The target was a leucine-rich repeat domain-containing protein from Blautia, and the sequence used may represent just one domain of it. Its binding site lay across loops rich in lysine and tyrosine, and the binder was a nanobody.

Target sequence: MTAIQDKAFYRNEDIVNVTIGNNVVNVGKYAFYQCSGLETVKFGKRVAIINTCAFTQCPNLENVTLPSSIRKIGAKAFYQCTSIKIFKINGSALEYVGKKGLAINKTVTLRLPKKPYSSYRKLIKASSVYVKTKFVKF

Starting nanobody: QVQLVESGGGLVQPGGRLRLSCAASGFTSSIDSMQWYRQSPGTERELVAAIIADINLTDYGDSVKGRFTISRDNAKTTVYLEMNSLKPEDTATYYCSAEYDFKEYWGRGTQVTVSS

Backbone model:
Amino acid sequence: MTAIQDKAFYRNEDIVNVTIGNNVVNVGKYAFYQCSGLETVKFGKRVAIINTCAFTQCPNLENVTLPSSIRKIGAKAFYQCTSIKIFKINGSALEYVGKKGLAINKTVTLRLPKKPYSSYRKLIKASSVYVKTKFVKF
Amino acid sequence: QVQLVESGGGLVQPGGRLRLSCAASGFTSSIDSMQWYRQSPGTERELVAAIIADINLTDYGDSVKGRFTISRDNAKTTVYLEMNSLKPEDTATYYCSAEYDFKEYWGRGTQVTVSS
């Protein structure tokens, strides 16, 4: 499986813990849209695309770590995930963040790698985030 | 051949209303998101309203909440901005934008002037 299909778990209320396999490259549009029970997601090492609204309004989704392969985050991909405190982005390949793609919540801390820190911060701010979003190096 | 064309701008008195339209053409599948931005001379462009077309998920800038409404037609080819209770501070060039296949597209803009 190289992709999770568009809307695969659209408004699913039952899933709690998800492991996205290491062969997956693309998480489709709306794949986990409004997954109200979702608490954890582990991303496989090849995920490069998290598409439009893939995790919009997952209210119980906790801290997220994106793999070094991440290149593109779609519009509103992690919009209004109110339980995320730490959002960590690995690697240096991120090249696109859609509008409100990382407008996660008002209190989130985005942990960005030291080397691409400045370019990632500019890219993410250009996509629009909440004013009090914190940016820290790692 | 992707095009976004704004229309409906003009001169209006404070307290008035306008409806902006953004017609999209040249897209081969559904557009991911559409937005309205505005910019006054000497300022940075600001997000006014946004919509995720397939699910009608909307978002608004703080200065326009309760006064402006973004919507789309049933064919999802035109996006509207209904502007009510207009203020002189709303004077700006209004731009339509769209996100499609991880690219951002822009119209040329339409002028809105709110003045007595």

All structures and changes in binding described here were computed, not measured. Residues are numbered sequentially along each chain, without an antibody numbering scheme. Each variant was compared with the baseline, meaning the best design up to that point.

The first variant put histidine in place of Tyr100 and asparagine in place of Asp101 in the binder's CDR3, where neither original residue had a lasting contact with the target. The pair was predicted to be advantageous and became the baseline. The new residues made no consistent contact either, so the interface did not explain the gain.

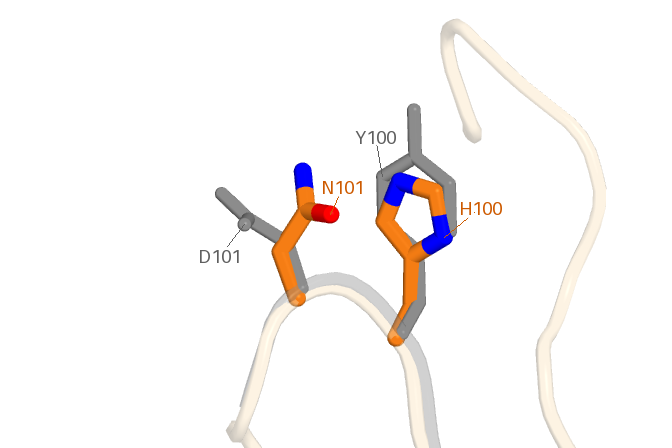
Histidine in place of Tyr100 and asparagine in place of Asp101, with old side chains gray and new ones orange; target residues, blue elsewhere, are too distant to appear. Here and below, any dashes link polar atoms that lie close in one sampled model; some don't hold up in repeat predictions, and the text doesn't count them.

Next came tyrosine in place of Asp59, a CDR2 residue that formed a salt bridge with target Lys100 and a hydrogen bond with target Tyr79. This was predicted to be severely damaging. No reliable binding arrangement emerged, possibly because a bulky, neutral ring could not reproduce the charge pairing.

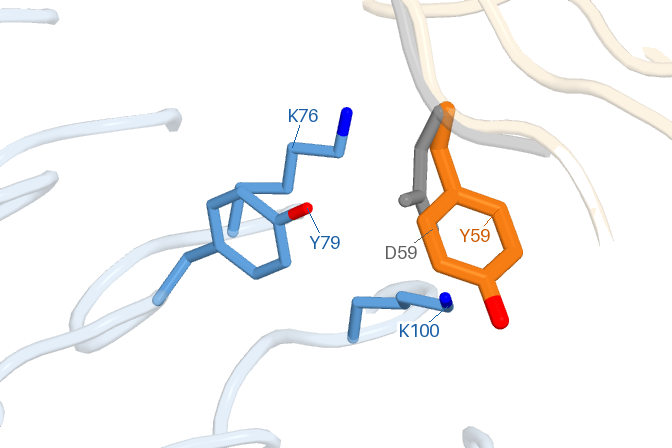
Tyrosine in place of Asp59, overlaid on the earlier pose beside target Lys76, Tyr79 and Lys100.

Another variant had histidine in place of Phe102, whose ring extended from CDR3 to rest against target Ile49, Asn51, Lys72 and Tyr96. The prediction was highly damaging, and the nanobody could not be placed with confidence. Histidine, although aromatic, was probably too small and polar for this patch.

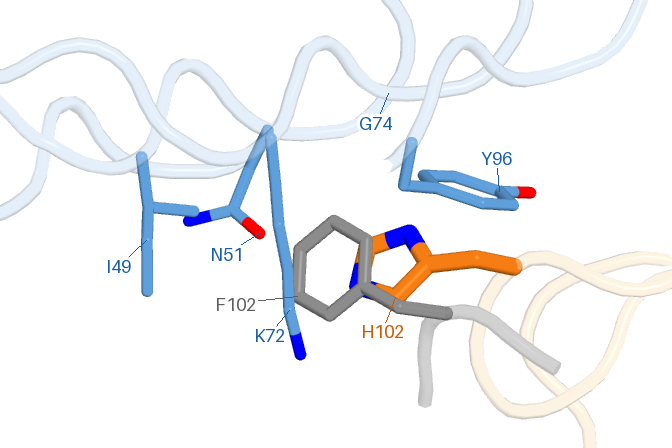
Histidine in place of Phe102, among target Ile49, Asn51, Lys72 and Tyr96.

Isoleucine in place of Phe102 changed the side chain facing that same patch. It too was predicted to be strongly damaging, leaving the complex uncertain. Hydrophobicity alone seemed insufficient, since a short, branched chain lacks the reach and flat face of a ring.

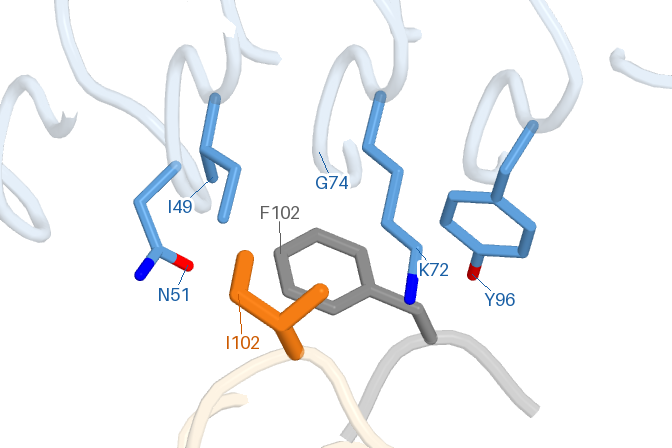
Isoleucine in place of Phe102, near target Ile49, Asn51, Lys72 and Tyr96.

Valine in place of Ile52 was then paired with alanine in place of Glu104. The CDR2 isoleucine nestled against target Tyr30, Thr52, Cys53 and Lys76, while the CDR3 glutamate formed a salt bridge with target Lys99. The combination was predicted to be very damaging and gave no dependable structure. Looser packing, the missing charge or both could have been responsible.

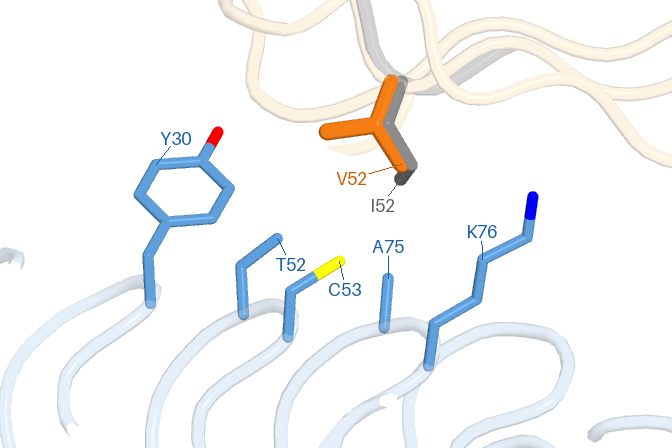
Valine in place of Ile52, beside target Tyr30, Thr52, Cys53 and Lys76.

Tryptophan in place of Ile52 altered only the residue seated near target Tyr30 and Cys53. This replacement was predicted to be heavily damaging. The binding orientation became unclear, suggesting that the space fitted isoleucine closely and could not accommodate a double ring.

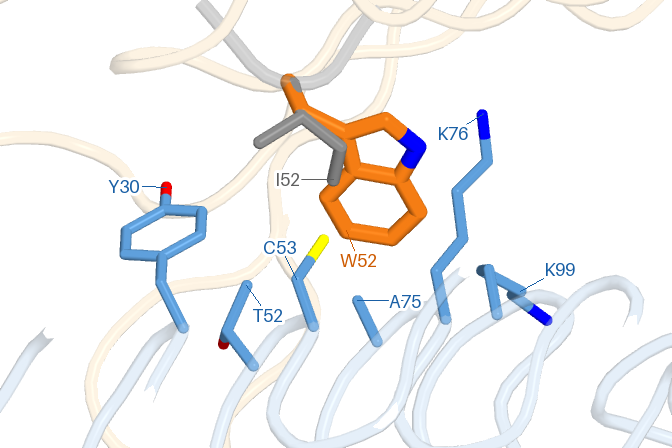
Tryptophan in place of Ile52, superimposed on the earlier pose with target Tyr30, Thr52, Cys53 and Lys76.

The following variant carried threonine in place of Ser33, a CDR1 residue that grazed target Ala75, and asparagine in place of Phe102, the ring against target Ile49 and Tyr96. It was predicted to be severely damaging, with no trustworthy complex. Losing the ring would fit the earlier results, although the threonine may also have contributed.

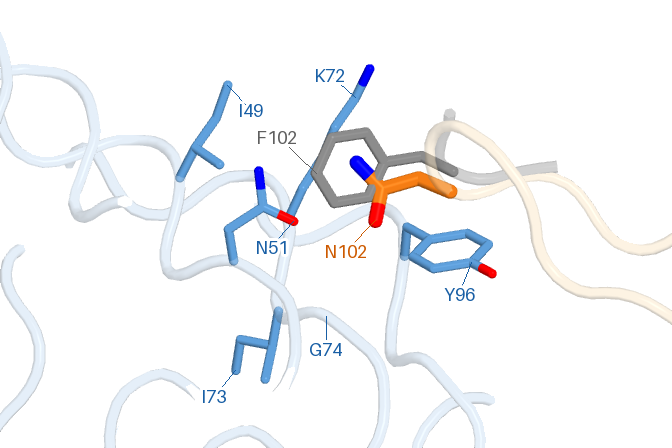
Asparagine in place of Phe102, overlaid on the earlier pose near target Ile49, Asn51, Lys72 and Tyr96.

Tyrosine in place of Gln35 came together with valine in place of Asp54. The CDR1 glutamine leaned on target Lys99, and the CDR2 aspartate brushed target Tyr30. The predicted effect was strongly damaging, and no clear binding mode remained. Crowding near the lysine or loss of an acid facing a basic surface might account for it, but the two were not separated.

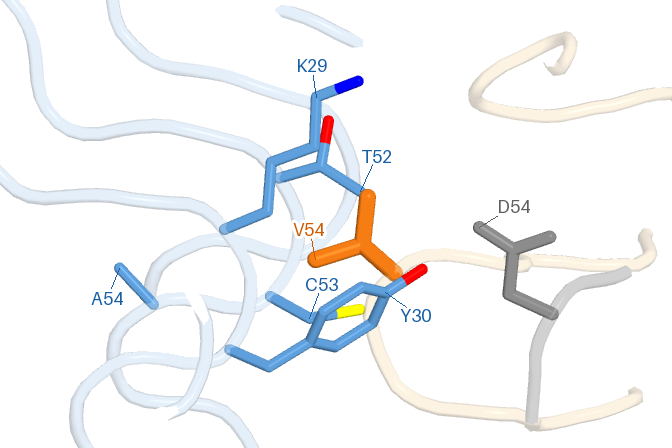
Valine in place of Asp54, laid over the earlier pose beside target Lys29, Tyr30 and Cys53.

Glycine in place of Asn56 removed a CDR2 side chain that had no persistent partner on the target. This was predicted to be advantageous and was carried forward in the baseline. Glycine gained no contact to explain the result, though its backbone freedom may have eased the turn between binder residues Ile55 and Leu57.

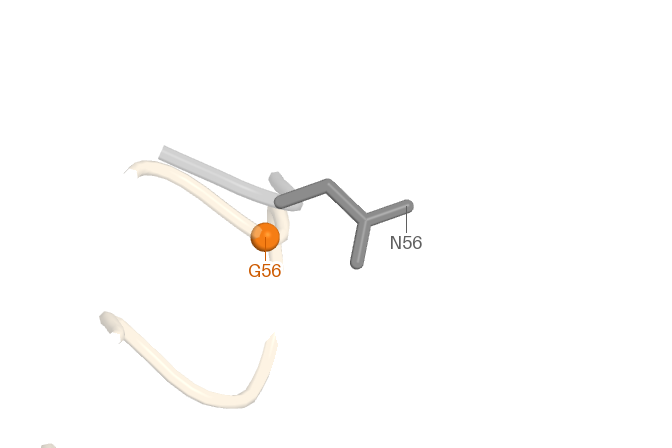
Glycine in place of Asn56, with no target residue near enough to draw.

Further along CDR2, a variant placed tyrosine in place of Leu57 and asparagine in place of Thr58. The leucine lay against target Lys76 and Tyr79, which the threonine only skimmed. Together they were predicted to be highly damaging, and the model found no convincing fit. The larger tyrosine may have disrupted the packing, though a role for asparagine could not be excluded.

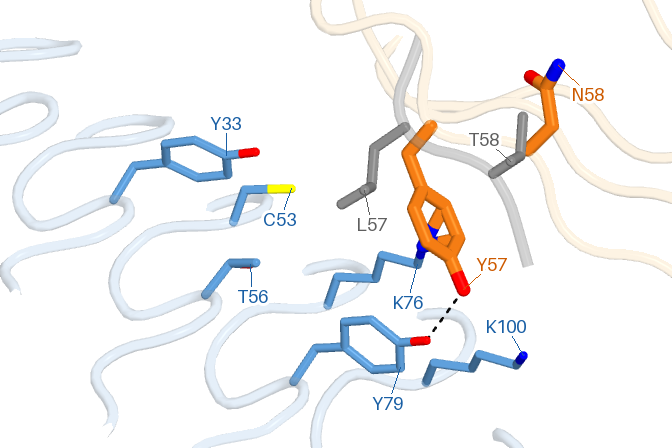
Tyrosine in place of Leu57 and asparagine in place of Thr58, near target Tyr33, Lys76 and Tyr79.

In CDR1, alanine in place of Asp32 accompanied glutamate in place of Ser33. The aspartate had a salt bridge to target Lys29, and the serine lightly touched target Ala75. This variant was predicted to be very damaging. Binder Glu33 formed a salt bridge with target Lys76, and some packing appeared elsewhere, but the bridge to Lys29 vanished. The binder also lost contacts from Gln35 and Tyr37 to target Lys99, and from Ile52 to target Thr52. The new charge pair apparently did not repay these losses.

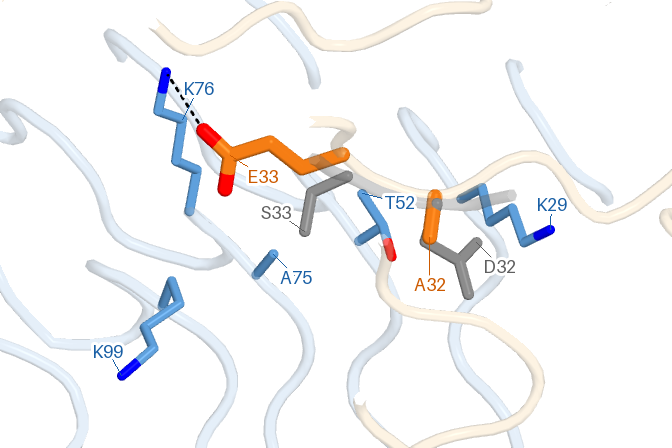
Alanine in place of Asp32 and glutamate in place of Ser33, with target Lys29, Ala75 and Lys76.

Methionine in place of Asp54 was combined with leucine in place of Ile55. In this baseline the aspartate just reached target Lys7 and Tyr30, while the isoleucine pressed against target Tyr30 and Tyr33. The pair was predicted to be severely damaging and yielded no reliable placement. Either the lost charge or a different branching against the tyrosines could have mattered.

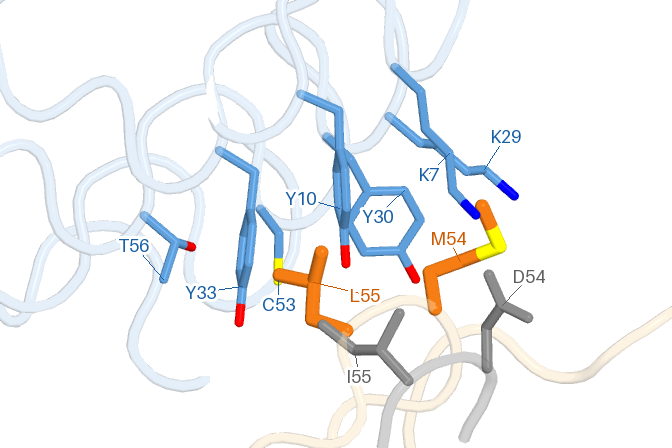
Methionine in place of Asp54 and leucine in place of Ile55, overlaid on the earlier pose with target Lys7, Tyr30 and Tyr33.

Valine in place of Asp32 then changed the partner of target Lys29 by itself. It was predicted to be strongly damaging, leaving the interface unresolved. Taken with the alanine variant, this suggested that the position needed its negative charge.

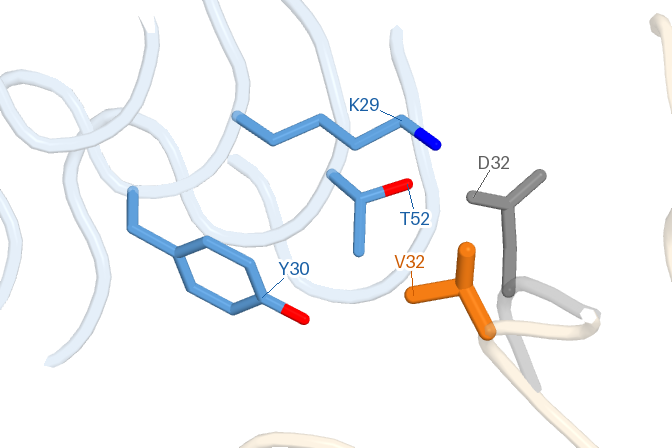
Valine in place of Asp32, superimposed on the earlier pose near target Lys29, Tyr30 and Thr52.

Back in CDR2, leucine in place of Ala53 came with glutamate in place of Asp54. The alanine had no regular contact, and the aspartate sat at the fringe of target Lys7 and Tyr30. The result was predicted to be advantageous, and both replacements entered the baseline. Binder Glu54 now formed a salt bridge with Lys7 and packed against Tyr30, while binder Asp59 lost its packing with target Tyr79. Glutamate's extra carbon plausibly brought the charge within reach. Binder Leu53 made no stable contact, but an indirect contribution remained possible.

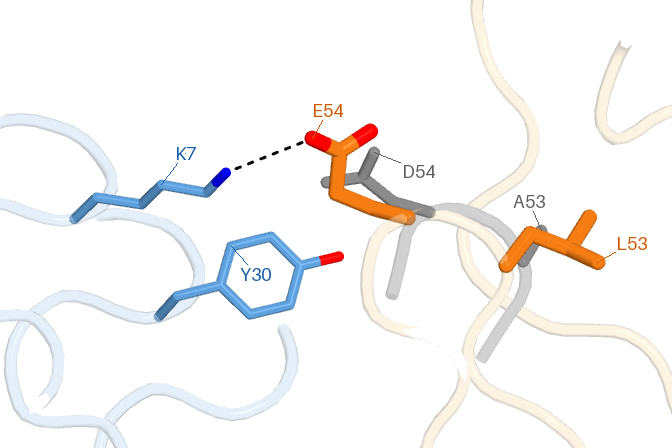
Leucine in place of Ala53 and glutamate in place of Asp54, beside target Lys7 and Tyr30.

Another variant had isoleucine in place of Thr58, by now without a steady target partner, and arginine in place of Glu104, the acid paired with target Lys99. It was predicted to be heavily damaging. Arginine put a positive charge close to that lysine, while binder Ile58 only grazed target Lys76 and binder Asp59 stopped packing against it. Turning attraction into repulsion was the likeliest cause, though it was not tested alone.

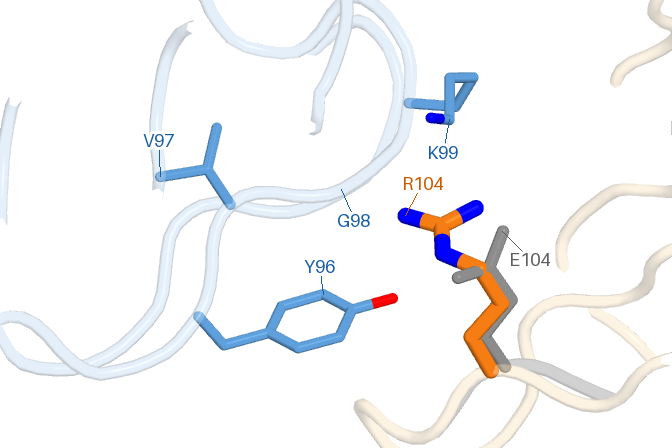
Arginine in place of Glu104, near target Tyr96, Gly98 and Lys99.

Tryptophan in place of Phe102 revisited the contact with target Ile49, Asn51, Lys72 and Tyr96. It was predicted to be tolerated, performing about the same, and the baseline was kept. Tryptophan preserved those contacts and reached target Gly74. Elsewhere, binder Glu54 gained a hydrogen bond to target Tyr30, and binder Asp59 again met target Tyr79. A large, hydrophobic ring seemed to satisfy the patch, with no clear benefit from the added contacts.

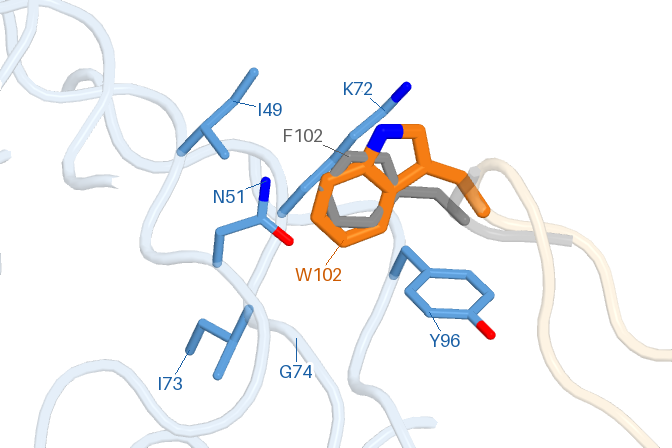
Tryptophan in place of Phe102, among target Ile49, Asn51, Lys72, Gly74 and Tyr96.

The best design overall carried Leu53, Glu54, Gly56, His100 and Asn101. It was predicted to be far better than the starting nanobody, and its interface was modelled with confidence.

Final nanobody: QVQLVESGGGLVQPGGRLRLSCAASGFTSSIDSMQWYRQSPGTERELVAAIILEIGLTDYGDSVKGRFTISRDNAKTTVYLEMNSLKPEDTATYYCSAEHNFKEYWGRGTQVTVSS

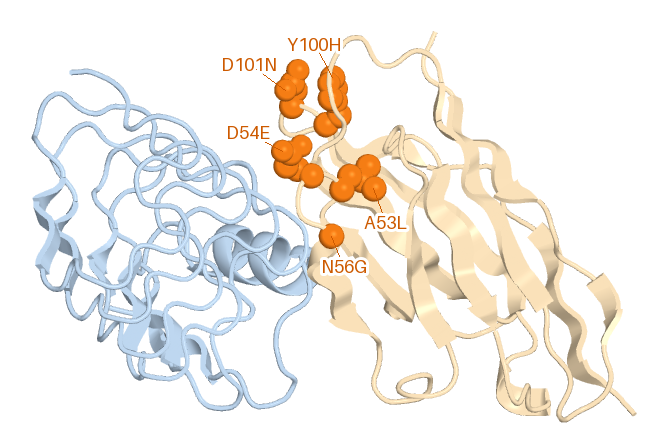
The final complex, with the target pale blue, the binder pale orange and side chains that differ from the start as orange spheres.

Against this target, the predictions favored acidic side chains that reached the lysines: binder Asp32 for target Lys29, Glu54 for Lys7, Asp59 for Lys76 and Lys100, and Glu104 for Lys99. They also favored a large, hydrophobic aromatic at binder position 102, either phenylalanine or tryptophan, and keeping the binder's aliphatic Ile52, Ile55 and Leu57 against the surface around target Tyr30, Tyr33 and Tyr79. Binder Tyr37 and Glu99 supplied hydrogen bonds and Leu47 added packing, but none of these was varied.

The predicted gains came from variants that changed only residues with little or no target contact. The changes to avoid were neutralizing or reversing an acid in a salt bridge, shrinking the side chain at position 102, and forcing bulk into position 52.